Interviewer: A phenylalanine on a strand of the target lies against the first helix of our 68-residue minibinder. The target is VirB7, a putative type IV secretion system lipoprotein from Campylobacter.

Its sequence is MKKIIFGASAALLLAGCGSNVDLVKDGVMEFDKSITVGDAIDNYKACKSVKWSEFTSTDKREVVEARCTLKDEYKSKYDISVEGSIELTIQFNINKDGETFEFRYAGISADGKETPDLGAEALAAIYANDDS

The binder starts as EEQIELARKIMEYFERLFRRRLDDDYDDDYDDFYRRFRFFRSLFRFNPEGFNKNTFSRLLKLALQQQQ

Predicted complex (target, then binder):
Amino acid sequence: MKKIIFGASAALLLAGCGSNVDLVKDGVMEFDKSITVGDAIDNYKACKSVKWSEFTSTDKREVVEARCTLKDEYKSKYDISVEGSIELTIQFNINKDGETFEFRYAGISADGKETPDLGAEALAAIYANDDS
Amino acid sequence: EEQIELARKIMEYFERLFRRRLDDDYDDDYDDFYRRFRFFRSLFRFNPEGFNKNTFSRLLKLALQQQQ
């Protein structure tokens, strides 16, 4: 007998609809409605890879995060002496309606250190697809 | 001049976002965010055409300077 697994509470999960990651990736920012957030970030040419995740922040916000690992060539090109990879992190808050989102944070991290919020510069580079 | 218009729209977005979040005083990092945004905005206002050049390298340089 296939017991109805109450991970069929997955049905309740479905009532919450798809993941918050999908909500953000399929959405658009008001400053550029010609491209989805997912396409803008996933296709950003400075990124070797992009990993999406979601979590609940300590300030009790649902957060969607994209972690972009920068291509290795930028270390030598810009004479950067860090040991590990350089990551560009972009975060979005899910609004209380559960159906819209807004920018939260963007910054650079390397060697266990993170920048303060550089969101305007990060979004400008991403949406222009600029790595120069 | 599409990229200058894009940058301007991004700055208008952040200005609205900042004004909305001023009603929420639970975020101590917000002062750093606003200070960073004002600097970014002044770079654009001073030289909007130059702003669109080297945006990525400027982002990296800003990050490295703050790692001191």
């Amino acid at each position: 007998m296939k017991k109805i697994i109450f991970g069929a509470s997955a049905a309740l999960l479905l009532a919450g609809c798809g993941s918050n990651v999908d909500l953000v990736k399929d959405g658009v920012m008001e400053f550029d409605k010609s491209i989805t957030v997912g396409d803008a970030i996933d296709n950003y040419k400075a990124c070797k890879s992009v990993k999406w995740s979601e979590f609940t922040s300590t300030d009790k916000r649902e957060v969607v995060e994209a972690r972009c690992t920068l291509k290795d060539e930028y270390k030598s090109k810009y004479d950067i002496s860090v040991e590990g990879s350089i990551e560009l992190t972009i975060q979005f808050n899910i609004n209380k309606d559960g159906e819209t989102f807004e920018f939260r944070y963007a910054g650079i991290s390397a060697d266990g250190k993170e920048t303060p919020d550089l969101g305007a510069e990060a979004l400008a580079a991403i949406y222009a697809n600029d790595d120069s | 001049e599409e990229q200058i218009e894009l940058a301007r729209k991004i700055m208008e977005y952040f200005e609205r976002l900042f004004r909305r979040r001023l009603d929420d005083d639970y975020d101590d990092d917000y002062d750093d965010f606003y200070r960073r945004f004002r600097f970014f905005r002044s770079l654009f206002r001073f030289n909007p055409e130059g702003f669109n050049k080297n945006t990525f390298s400027r982002l990296l340089k800003l990050a490295l300077q703050q790692q001191q």

How do they meet?

Designer: Every structure and binding outcome here is computed, not measured. That residue is target Phe103, which binder helix 1 covers along with target Phe31 and Leu123. Helix 2 lies near target Asp117 and Ala120, and helix 3 reaches from target Tyr78 to the loop around Lys113. Each step makes a mutation in the parent sequence, the best binder so far.

Interviewer: I need a binder at least as good as the parent sequence. Does Q66A clear that bar?

Designer: Yes, it is predicted to match it. Binder Gln66, in helix 3, rests on target Pro116, while alanine meets the neighbouring Thr115. The trade appears even, and a tie leaves the parent sequence unchanged.

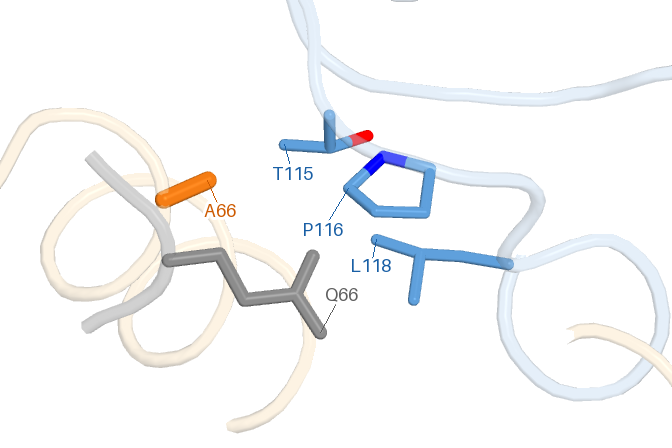
Q66A, with the old side chain gray, the new one orange, and target Thr115, Pro116 and Leu118 blue. Throughout, dashed lines are the polar contacts of just the one model drawn; the discussion ignores those that don't recur across predictions.

Interviewer: Would Y13I bind better or worse than the parent sequence?

Designer: Far worse, by prediction. Binder Tyr13, in helix 1, nestles against target Met29, Glu30, Phe31 and Phe103, and hydrogen-bonds to the Phe103 backbone. With isoleucine, the binder cannot be placed reliably. The shorter, branched side chain probably replaces neither the ring's broad surface nor its hydroxyl.

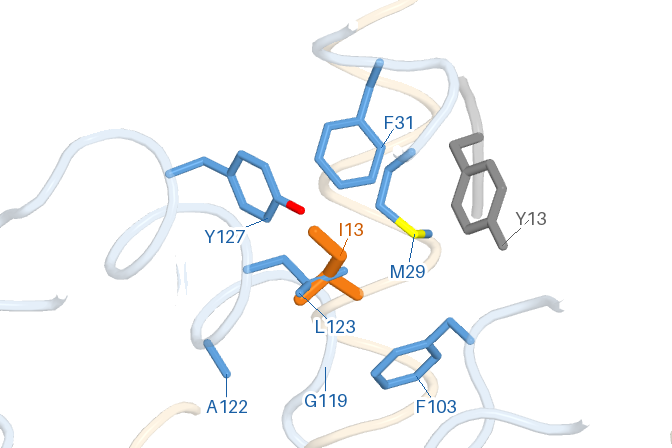
Y13I laid onto the earlier pose, with target Met29, Phe31, Phe103 and Leu123.

Interviewer: Does S57Y leave affinity intact?

Designer: No, predicted affinity drops. Binder Ser57, early in helix 3, touches target Tyr78 and pairs backbone to backbone with target Ser132. Tyrosine keeps the Tyr78 contact, but the hydrogen bond goes, the binder shifts, and its Asn54 also leaves Ser132. The ring may be too bulky for that close approach.

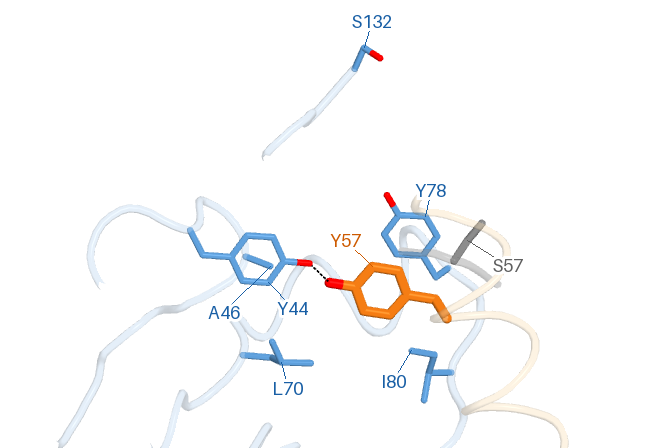
S57Y among target Tyr44, Tyr78, Ile80 and Ser132.

Interviewer: Does Q66R weaken or strengthen binding?

Designer: Neither; modelled binding is steady. Arginine gives up glutamine's contact with target Pro116 and only grazes target Lys113. Taken with the alanine result, this suggests the side chain here contributes little.

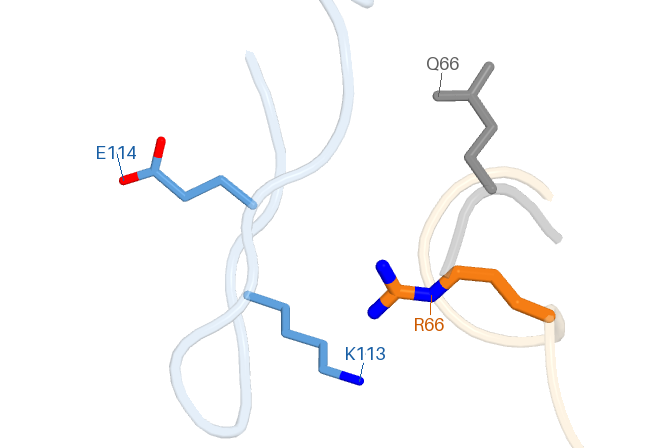
Q66R, with the old binder laid onto the new pose, near target Lys113 and Glu114.

Interviewer: Give me a call on I10M: keep, cut, or indifferent?

Designer: Indifferent; computed binding is flat. Binder Ile10, in helix 1, sits against target Phe31, Leu123 and Ala124, and methionine meets the same residues. Its flexible, nonpolar chain presumably adapts to the same space.

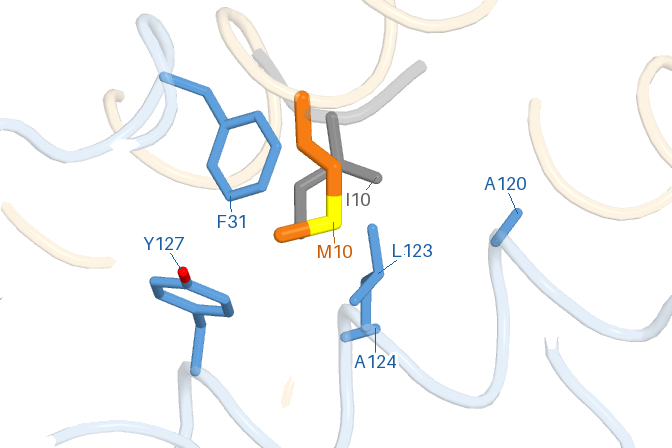
I10M beside target Phe31, Leu123 and Ala124.

Interviewer: Say whether Q67L raises binding.

Designer: It does in the prediction, and it joins the parent sequence. Binder Gln67, at the end of helix 3, touches target Lys113, whereas leucine lies along Lys113, Glu114 and Thr115. Even polar residues have carbon-rich stretches that a leucine can cover, which may explain the gain. Elsewhere, binder Thr55 and Ser57 add hydrogen bonds to target Asp130 and Ser132 respectively.

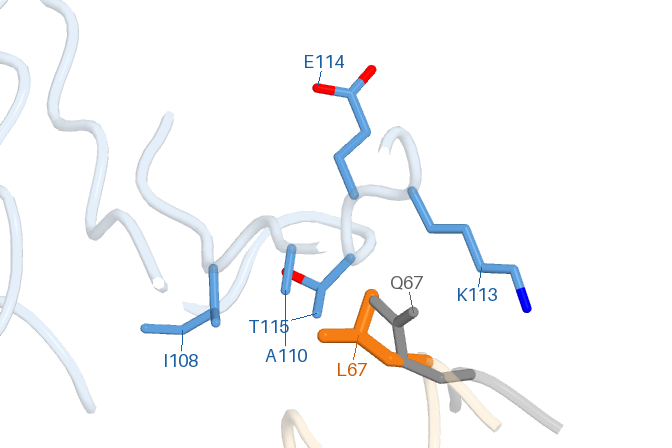
Q67L beside target Ile108, Lys113, Glu114 and Thr115.

Interviewer: Is A7M at least as good as this new parent sequence?

Designer: Yes, it is expected to be about equal. Binder Ala7, in helix 1, has no lasting target contact. Methionine reaches target Ala124, but the added touch brings no evident benefit, so alanine stays.

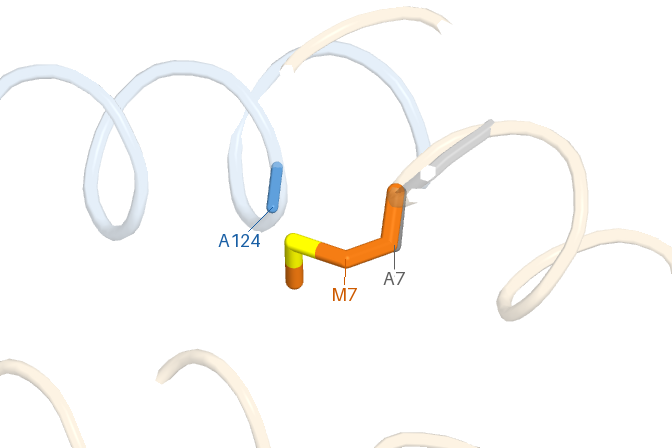
A7M beside target Ala124.

Interviewer: Would F33Q bind better or worse?

Designer: Better, as modelled, so it is carried forward. Binder Phe33, in helix 2, leans on target Phe103 and Asp117. Glutamine leaves Phe103 but stays against Asp117 and hydrogen-bonds to it. An amide is plausibly a better neighbour for that carboxylate than a nonpolar ring. Other contacts move too, with binder Phe37 reaching target Ala120.

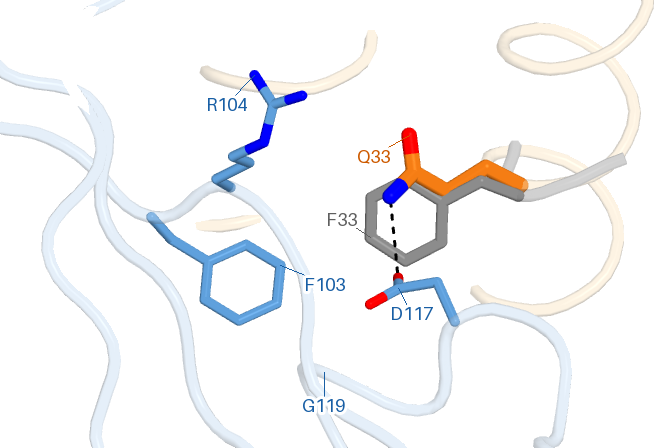
F33Q beside target Phe103, Arg104 and Asp117.

Interviewer: Does K53Q leave affinity intact?

Designer: Yes, predicted affinity is intact. Binder Lys53 sits in the loop before helix 3, where neither it nor glutamine holds a contact with the target. Lysine stays.

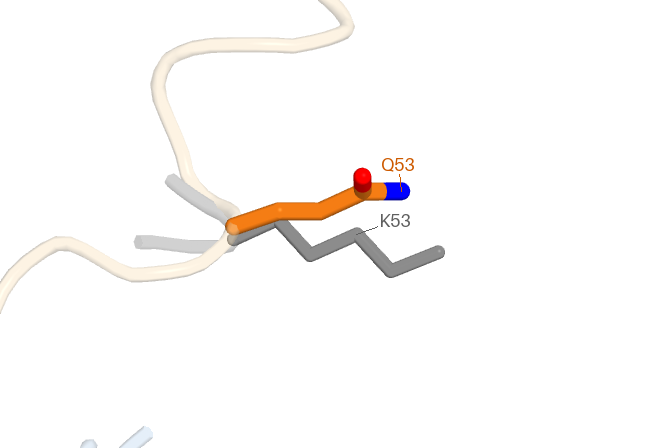
K53Q, with no target residue close enough to draw.

Interviewer: Does F40N weaken or strengthen binding?

Designer: It weakens predicted binding. Binder Phe40, in helix 2, covers target Ala120 and Glu121. Asparagine hydrogen-bonds to Glu121 but lets go of Ala120, as does binder Phe37, and binder Arg36 loses its bond to the backbone of target Asp117. The new hydrogen bond apparently cannot repay those losses.

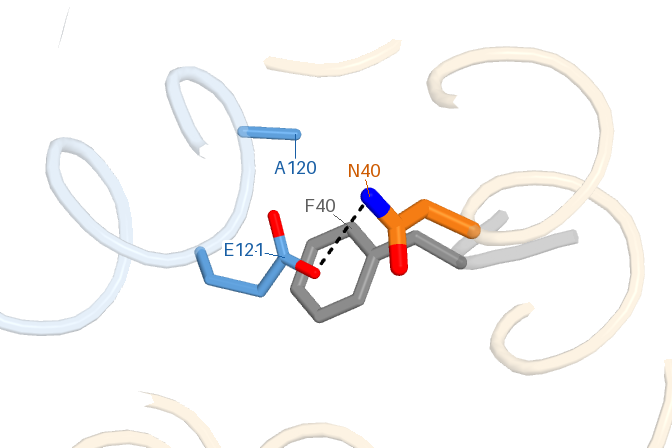
F40N beside target Ala120 and Glu121.

Interviewer: What is your call on R21W: keep, cut, or indifferent?

Designer: Cut; computed binding worsens. Binder Arg21, in helix 1, forms a salt bridge with target Glu102 and a hydrogen bond to the backbone of target Phe103. Tryptophan makes neither and merely brushes that strand, while binder Gln33 loses its bond to target Asp117. Positive charge and reach seem to matter more here than bulk.

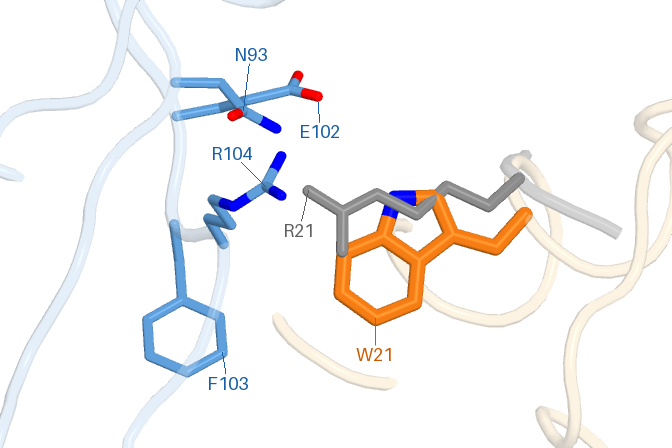
R21W beside target Glu102, Phe103 and Arg104.

Interviewer: Say whether L6I raises binding.

Designer: It doesn't; modelled binding is flat. Binder Leu6, in helix 1, touches target Phe31, Asp32 and Tyr127, and isoleucine retains only Asp32. The contacts do not clearly explain why that costs so little. Leucine stays.

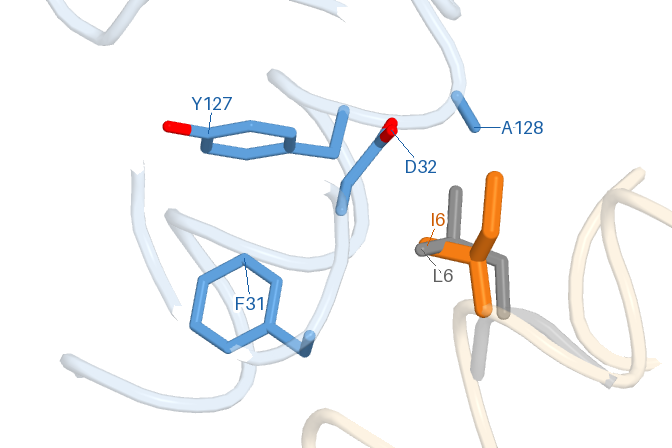
L6I among target Phe31, Asp32, Tyr127 and Ala128.

Interviewer: Does E15D clear the bar set by the parent sequence?

Designer: Yes, it matches it in the prediction, without replacing it. Binder Glu15 is in helix 1 but has no stable target contact. Aspartate has none either and keeps the same charge.

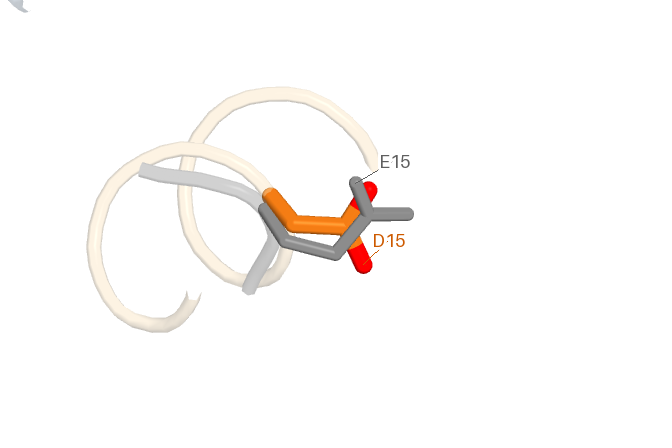
E15D, with no target residue near enough to show.

Interviewer: Would F14L bind the target better or worse?

Designer: It is predicted to bind better, and it enters the parent sequence. Binder Phe14, in helix 1, meets target Phe103, Gly119, Ala120 and Leu123, and leucine keeps all but Gly119. The smaller side chain may let its neighbours settle: binder Ile10 regains target Leu123, binder Leu17 meets target Glu102, and binder Phe18 reaches target Phe103, though some contacts elsewhere lapse.

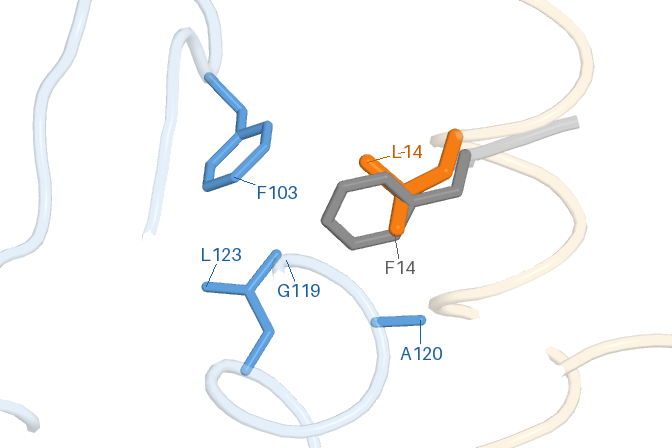
F14L among target Phe103, Gly119, Ala120 and Leu123.

Interviewer: Is affinity intact after L60P?

Designer: No, expected affinity drops sharply. Binder Leu60 rests on target Tyr78 from within helix 3, and with proline no trustworthy bound arrangement emerges. Proline lacks the backbone hydrogen that a helix needs, so it probably distorts the helix as well as removing leucine's contact.

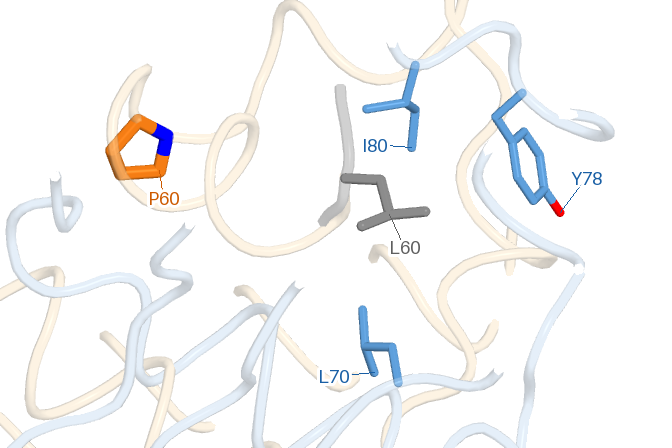
L60P laid onto the earlier pose, with target Leu70, Tyr78 and Ile80.

Interviewer: Does F18Y weaken or strengthen binding?

Designer: Neither; predicted binding holds steady. Like binder Phe18 in helix 1, tyrosine lies against target Phe103, and it adds a hydrogen bond to target Asp117. That bond may only replace those made with water, and binder Ser57 loses one to target Ser132. Phenylalanine stays.

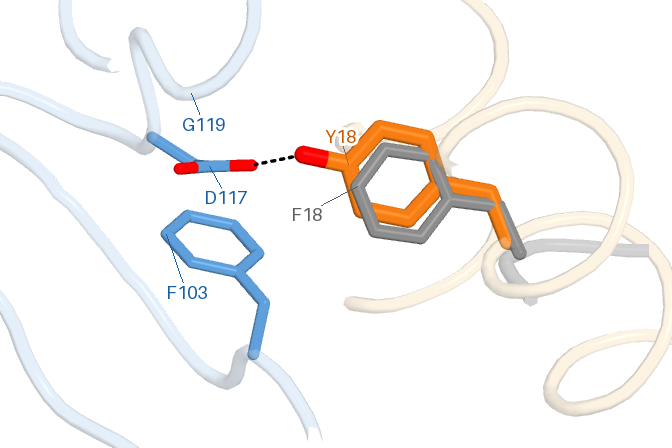
F18Y beside target Phe103, Asp117 and Gly119.

Interviewer: And I10F: keep, cut, or indifferent?

Designer: Cut; modelled binding is far worse. Phenylalanine retains isoleucine's contacts with target Phe31, Leu123 and Ala124 and adds Glu121. Despite gains elsewhere, binder Leu14 comes off target Phe103 and Leu123, and binder Leu6 leaves target Tyr127. Since methionine is tolerated here, the likely trouble is a rigid ring displacing its neighbours.

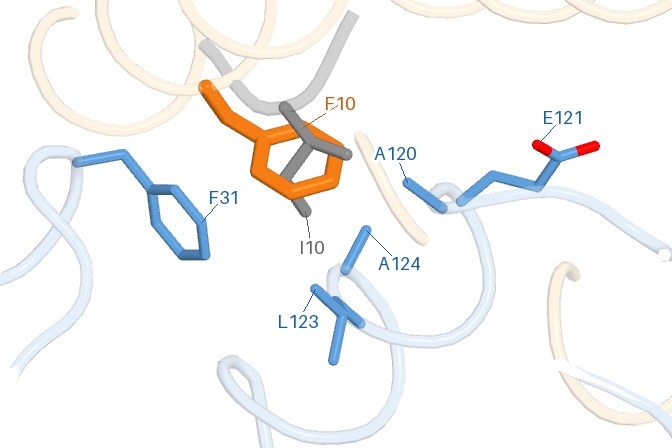
I10F among target Phe31, Glu121, Leu123 and Ala124.

Interviewer: Say whether K9R raises binding.

Designer: It doesn't; computed binding is flat. Binder Lys9, in helix 1, lies on target Phe31. Arginine does too and adds a hydrogen bond to that residue's backbone, while binder Ser57 loses one to target Ser132. The changes may cancel, and lysine stays.

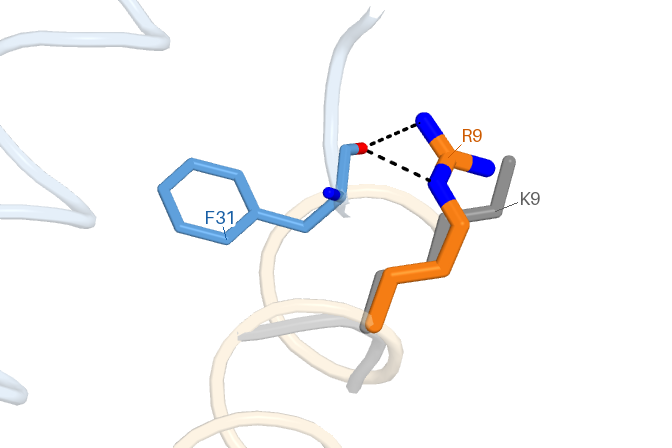
K9R beside target Phe31.

Interviewer: Which design comes out best?

Designer: The one carrying F14L+F33Q+Q67L, which has a confidently modelled interface and is predicted to bind far better than the start.

Its sequence is EEQIELARKIMEYLERLFRRRLDDDYDDDYDDQYRRFRFFRSLFRFNPEGFNKNTFSRLLKLALQQLQ

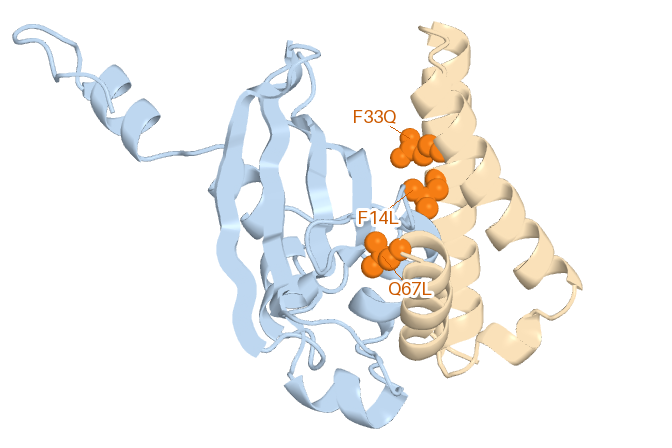
The whole final complex, with the target pale blue, the binder pale orange, and the F14L+F33Q+Q67L side chains as orange spheres.

Interviewer: So what does this target want from a binder?

Designer: In helix 1, the predictions favor close, uncrowded packing over target Phe31, Phe103 and Leu123: tyrosine at binder position 13, isoleucine or methionine at 10, and leucine at 14. Beside these, binder Arg21 pairs with target Glu102. In helix 2, they favor glutamine at 33 to bond with target Asp117, and phenylalanine at 40 to cover target Ala120. In helix 3, they favor a small serine at 57 next to target Ser132, leucine at 60 on target Tyr78, and leucine at 67 along the target's Lys113 loop.

Binder positions 6, 7, 9, 15, 18, 53 and 66 tolerate the mutations tried without benefiting. The predictions argue against bulky rings at 10, 21 and 57, trading away the rings at 13 and 40, and proline within helix 3.